Scientist: The surface this minibinder covers on Liberibacter NusB, a transcription antitermination protein, is mostly helical, with aromatic and aliphatic side chains lying among charged ones.

The target is: MTIQDNKKDLKLSHRRGIARLAAVQALYQIDIIGCSTTEIISEYETYRFCADTELDVESVYLHVDLEWFRVIIHGVMDRKQHIDLLISSCLTEKWSFSRLDMILCSILRAGVLELIECHSVPVEVIISEYVCIAHDFFYGDEPKFINAVLDKVSRKEEIKRSGCVSAITQ

The starting binder is: PDPEAEREAYRGFDAFLEYLKVGRDNVSEEGRQRLIRFLEEAAELARQPNMSYIRRTLEAAVRDAR

The predicted pose of the binder on its target:
Amino acid sequence: MTIQDNKKDLKLSHRRGIARLAAVQALYQIDIIGCSTTEIISEYETYRFCADTELDVESVYLHVDLEWFRVIIHGVMDRKQHIDLLISSCLTEKWSFSRLDMILCSILRAGVLELIECHSVPVEVIISEYVCIAHDFFYGDEPKFINAVLDKVSRKEEIKRSGCVSAITQ
Amino acid sequence: PDPEAEREAYRGFDAFLEYLKVGRDNVSEEGRQRLIRFLEEAAELARQPNMSYIRRTLEAAVRDAR
């Protein structure tokens, strides 16, 4: 038995980061092939994560936060119209939502989902995580754009996120 | 399903994602054609019952890379 057992079992933050990246990829696939959330989640959990890690299906949870993966995908697709309208309202006149790169849209949708639904996660952490993911997909100014849009969304949603504060006044 | 075919199919998708990151304008025509052939081969390997979603993804990627 070693103190290093923690290195084989990834930190929760790492497992969640992997889940976010995978969710962005899965959302992109939904957009390009039109499959259901249940179908793409099943493919990732049965095949994709195993192929990436060479872990058995039963062991994938040691590497990926599967609950968070599912939360992001279902959340985005369940609220897609609302999320897209919110993103559109935060774009400058230079940018049209329909002209955005599809991966860029997927990142924004996942980020917005966490901002509006995941009140226990600090805004700064959510934005930082999705900007980091943007660097995985883009060399240009897209990470700065994502930062600006998610920051603007977070400000519009500030009252709702402080619903933790409203829940306190119950 | 064949584990090697599974890994190769997902490597195809990863290659396409890297292509998107680099950008069409930064990939030579020859490089783009090599990517297309790689994606087509990966889609062929994904002709198995349990791989229809990755196969469809690869086929869509071929259409996007043109």

Colleague: Every structure and binding effect here comes from computation, not measurement.

Scientist: Binder Glu6 rests on target Tyr47, while binder Tyr53 lies against Ile33, Cys35, Glu39 and Glu43, hydrogen bonding to Glu39. Should glutamate 6 to valine and tyrosine 53 to phenylalanine go into affinity maturation?

Colleague: Yes; they are predicted to boost binding, and both enter the baseline, our best design so far. Val6 keeps the Tyr47 contact, and Phe53 loses the hydrogen bond but adds target Ile40. Nonpolar packing may suit these sites, though neither substitution is isolated.

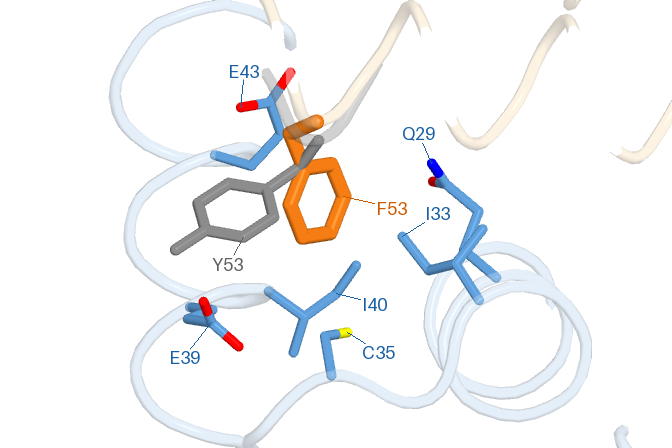
Tyrosine 53 (old, gray) to phenylalanine (new, orange), with target Ile33, Glu39, Ile40 and Glu43 in blue. The close-ups each come from a single predicted structure, whose polar contacts are dashed; the text goes by what most predictions agree on, which may be fewer bonds.

Scientist: In the binder's first helix, Phe13 touches target Gln29, and Lys21 touches target Asp136 and Phe137. What do phenylalanine 13 to leucine and lysine 21 to tyrosine do to affinity?

Colleague: They lower predicted affinity. Tyr21 keeps both neighbors, but Leu13 only grazes Gln29 and Arg48, perhaps underfilling the ring's space.

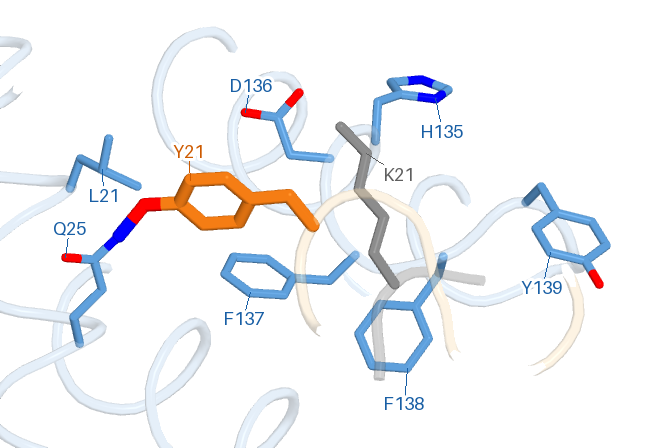
Lysine 21 to tyrosine, near target Asp136 and Phe137.

Scientist: Binder Arg7 hydrogen bonds to target Glu54's backbone, and binder Leu20 meets Tyr28 and Ile103. If I introduce arginine 7 to glutamate and leucine 20 to alanine, does binding go down?

Colleague: Yes, predicted binding drops. This candidate cannot be placed reliably on the target, so contacts offer no explanation.

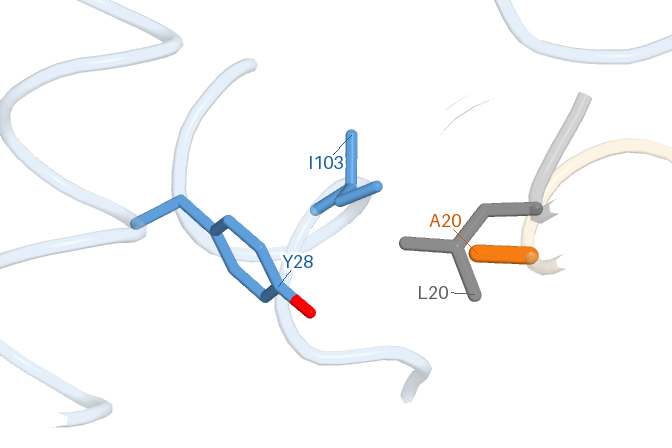
Leucine 20 to alanine, with target Tyr28 and Ile103.

Scientist: Binder Pro3 brushes target Glu54 and Leu55. Does the proline 3 to lysine candidate bind more tightly than the baseline?

Colleague: No, about as tightly in the predictions, so proline stays. Lys3 only skims target Asp52 and Leu55, probably too peripherally to matter.

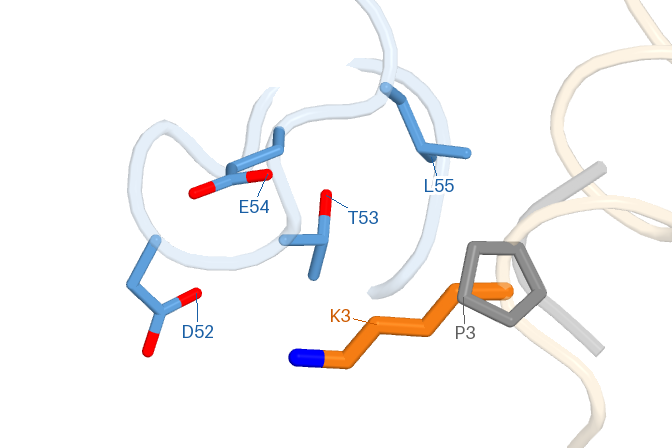
Proline 3 to lysine, beside target Asp52, Glu54 and Leu55.

Scientist: Binder Asp14 forms a salt bridge with target Arg48. Can you tell me whether aspartate 14 to leucine damages the interface?

Colleague: Yes, binding is expected to suffer. Leu14 reaches target Leu55, but that nonpolar contact apparently cannot replace the charge pair.

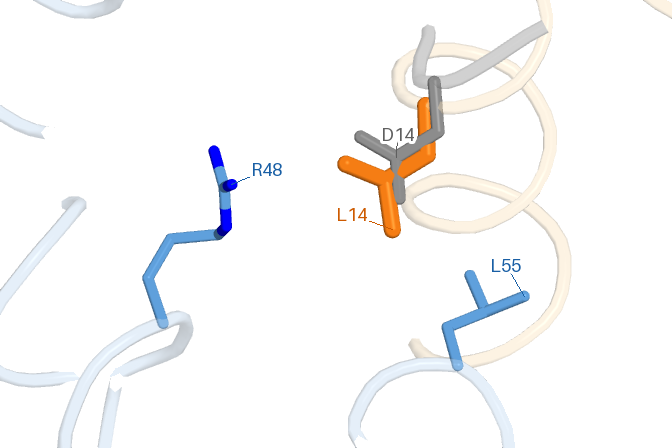
Aspartate 14 to leucine, with target Arg48 and Leu55.

Scientist: Binder Lys21 lies on Asp136 and Phe137, and Ile54, in the binder's third helix, grazes target Glu43. Should lysine 21 to leucine and isoleucine 54 to leucine go forward?

Colleague: No; they seem to undermine modelled binding. Both leucines keep the same neighbors, so the contacts leave this unexplained.

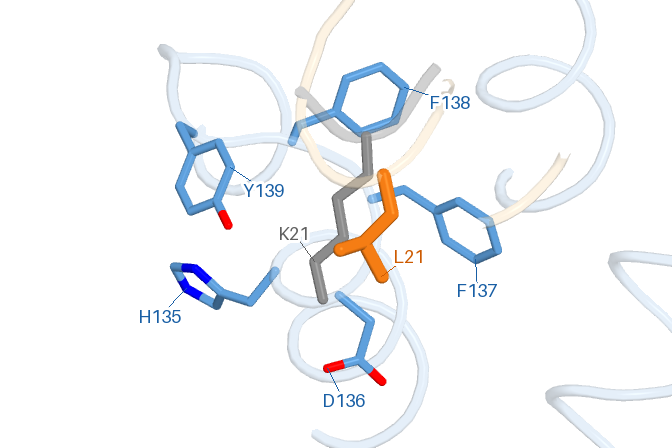
Lysine 21 to leucine, beside target Asp136 and Phe137.

Scientist: Binder Phe13 touches Gln29, and Asn50, in a binder loop, brushes Tyr47. Tell me what phenylalanine 13 to tryptophan and asparagine 50 to glycine do to affinity.

Colleague: They raise predicted affinity greatly, and both join the baseline. Trp13 spans target Tyr28, Gln29 and Ile32, while Gly50 still only brushes Tyr47. The broader ring might help, or glycine might ease the loop's turn.

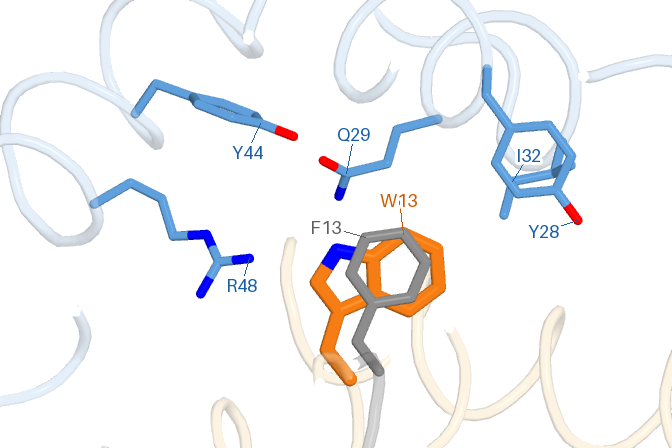
Phenylalanine 13 to tryptophan, with target Tyr28, Gln29 and Ile32.

Scientist: Binder Tyr10 hydrogen bonds to Glu43 and leans on Tyr47 and Arg48. Binder Lys21 touches Asp136 and Phe137, with a backbone hydrogen bond to target Tyr139. With tyrosine 10 to leucine and lysine 21 to isoleucine, does binding fall?

Colleague: Yes, computed binding drops sharply. Leu10 touches Arg48 and Leu55, and Ile21 keeps its neighbors, but both hydrogen bonds vanish. Losing them and the ring's packing plausibly contributes.

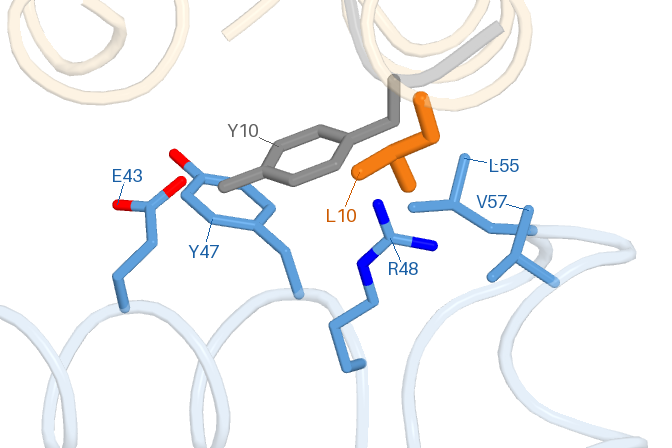
Tyrosine 10 to leucine, among target Glu43, Tyr47, Arg48 and Leu55.

Scientist: Binder Asp14 pairs with Arg48, and Lys21 sits against target Asp136 and Phe137. Does a candidate with aspartate 14 to phenylalanine and lysine 21 to glutamate bind more tightly?

Colleague: No, far less tightly, by prediction. Phe14 contacts Arg48 and Leu55 without a salt bridge. Glu21 keeps Phe137 but loses Asp136, possibly through repulsion between the acids.

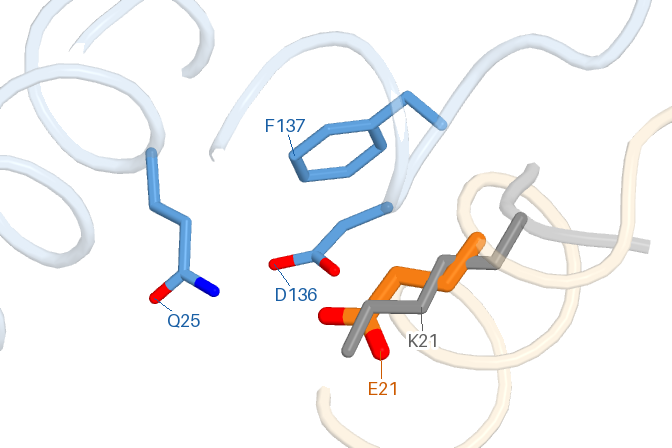
Lysine 21 to glutamate, near target Gln25, Asp136 and Phe137.

Scientist: Binder Trp13 covers Tyr28, Gln29 and Ile32, while binder Phe53 covers Ile33, Cys35, Glu39, Ile40 and Glu43. Do tryptophan 13 to asparagine and phenylalanine 53 to tyrosine damage the interface?

Colleague: Yes, predicted binding suffers badly, and no dependable placement emerges. Since the starting binder accommodates Tyr53, I suspect the lost ring at 13, but the pair cannot establish that.

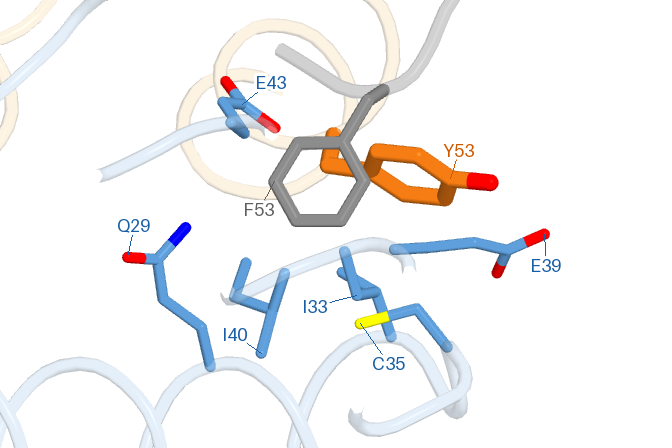
Phenylalanine 53 to tyrosine, with target Ile33, Glu39 and Glu43.

Scientist: Binder Asp2 has no lasting target contact, and Phe53 occupies that same patch. Should aspartate 2 to serine and phenylalanine 53 to valine go into maturation?

Colleague: Yes; they seem to boost computed binding, and the baseline takes both. Ser2 finds no steady partner, and Val53 touches Glu39 and Glu43. Binder Pro1 gains Tyr47, and binder Leu17 gains Gln25 and Tyr28, though other contacts lapse. A smaller residue at 53 may let the binder settle differently.

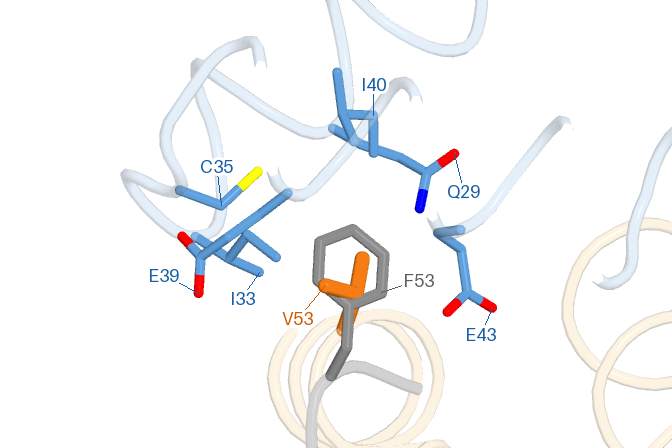
Phenylalanine 53 to valine, with target Ile33, Glu39 and Glu43.

Scientist: Binder Pro3 now lacks a steady contact, while Lys21 lies along target Asp136 through Tyr139 and hydrogen bonds to His135's backbone. What do proline 3 to arginine and lysine 21 to tryptophan do to affinity?

Colleague: They lower predicted affinity steeply, although Arg3 gains a salt bridge with target Glu54. Trp21 keeps the His135 bond but loses Asp136, and binder Leu17 and Leu20 both leave Tyr28. The bulky ring may displace the helix.

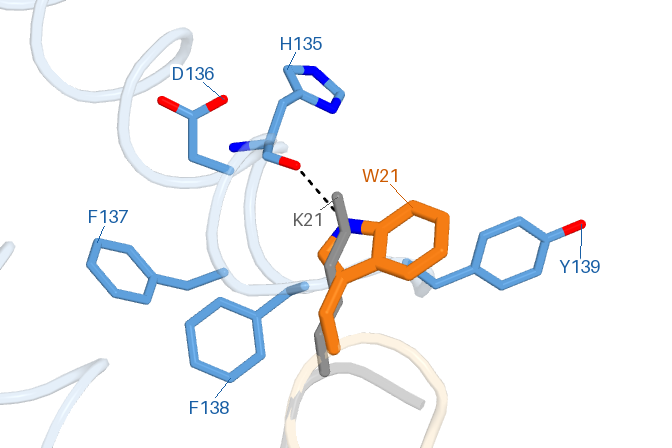
Lysine 21 to tryptophan, against target His135 through Tyr139.

Scientist: Binder Leu20 touches Tyr28, and binder Arg56 rests on Ile33, hydrogen bonding to its backbone. If I introduce leucine 20 to arginine and arginine 56 to isoleucine, does binding go down?

Colleague: No, predicted binding holds roughly steady, and the baseline stands. Arg20 forms a salt bridge with target Asp101 and touches Ile103, while Ile56 keeps Ile33 without the hydrogen bond. Gain and loss may cancel.

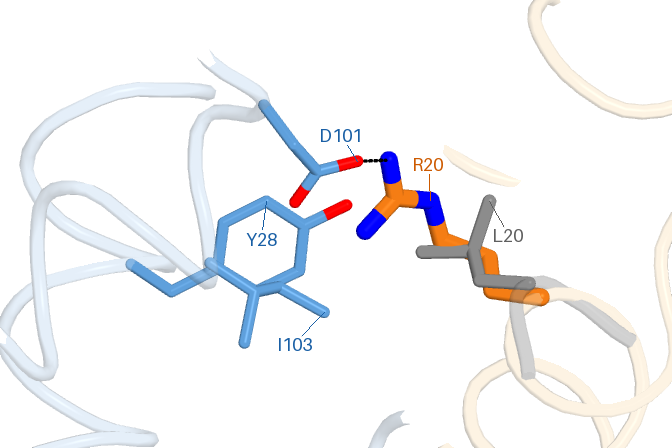
Leucine 20 to arginine, with target Tyr28, Asp101 and Ile103.

Scientist: Binder Trp13 spans Tyr28, Gln29 and Ile32, and binder Val53 meets Glu39 and Glu43. Do tryptophan 13 to phenylalanine and valine 53 to phenylalanine give tighter binding than the baseline?

Colleague: No, modelled binding is far weaker. Phe13 gives up Ile32, and Phe53 adds Ile33, Cys35 and Ile40. Binder Leu17 loses Tyr28 and Lys21 loses its bond to target His135, suggesting a shift across the interface.

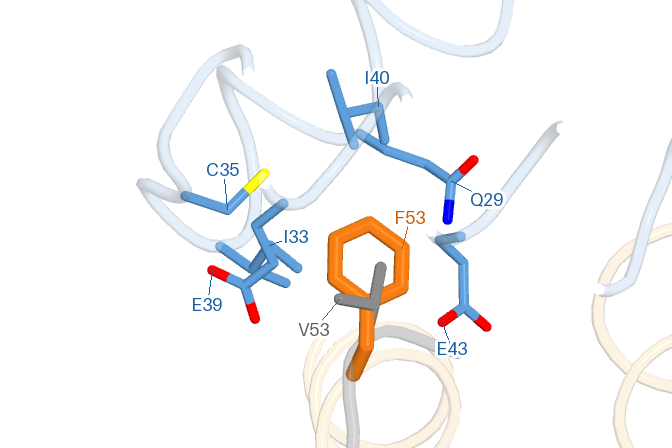
Valine 53 to phenylalanine, among target Ile33, Cys35, Ile40 and Glu43.

Scientist: Does tryptophan 13 to phenylalanine alone, at that site on Tyr28, Gln29 and Ile32, damage the interface?

Colleague: No, it is predicted to benefit binding, and it enters the baseline. Phe13 trades Ile32 for target Gln25, perhaps a more comfortable fit. The previous candidate differs only in having Phe53, which implicates that ring in its loss.

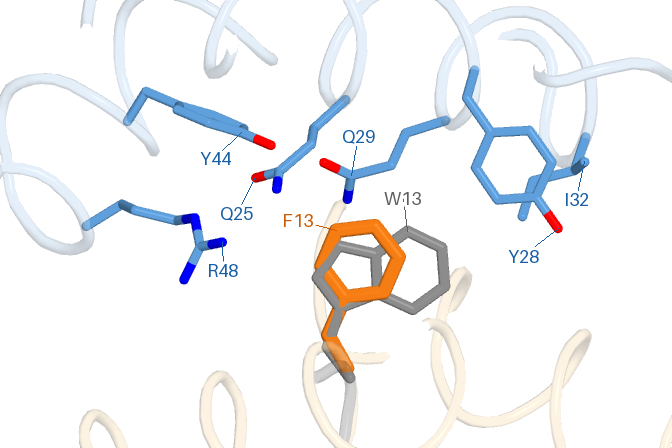
Tryptophan 13 to phenylalanine, with target Gln25, Tyr28, Gln29 and Ile32.

Scientist: Binder Leu20 now skims Tyr28 and Ile103, and binder Ile54's backbone hydrogen bonds to Glu43. Should leucine 20 to phenylalanine and isoleucine 54 to serine go forward?

Colleague: No; they are predicted to undermine binding severely. The candidate's position on the target is uncertain, so the cause stays open.

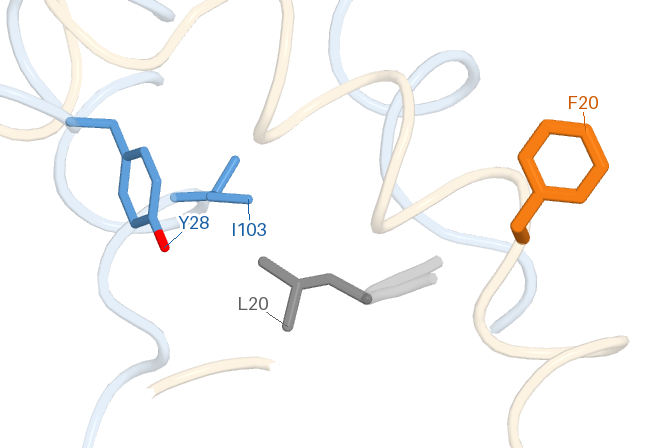
Leucine 20 to phenylalanine, laid onto the earlier design's pose, beside target Tyr28 and Ile103.

Scientist: Which design comes out best?

Colleague: The one carrying Ser2, Val6, Gly50 and Val53, with Phe13 restored. Its interface is confidently modelled, and its predicted binding far exceeds the start's.

Its sequence is: PSPEAVREAYRGFDAFLEYLKVGRDNVSEEGRQRLIRFLEEAAELARQPGMSVIRRTLEAAVRDAR

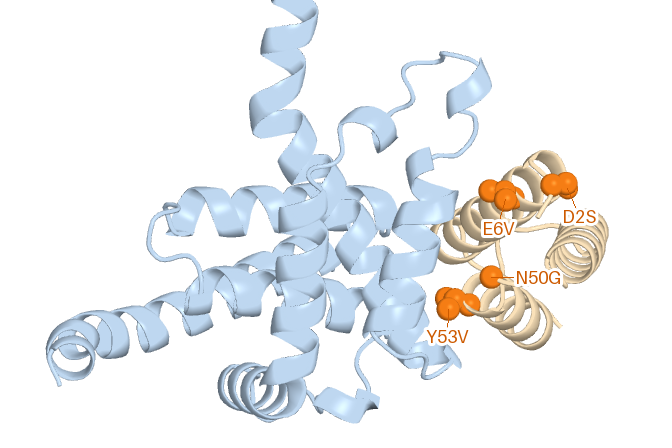
The final complex, with the target pale blue, the binder pale orange and side chains that differ from the start as orange spheres.

Scientist: So what does this target want from a binder?

Colleague: Along the binder's first helix, the predictions favor an acid at 14 for target Arg48, with phenylalanine at 13 and leucine at 17 against Gln25 and Tyr28. They also support keeping Tyr10 and Lys21, though every replacement there comes with a second substitution.

On the third helix, they favor compact valine at 53, backbone hydrogen bonds from positions 52 through 54 to target Glu43, and binder Thr57 bonded to Gln29. They discourage a nonpolar residue at 14 and pairing Phe53 with Phe13, where extra local packing seems to cost contacts elsewhere.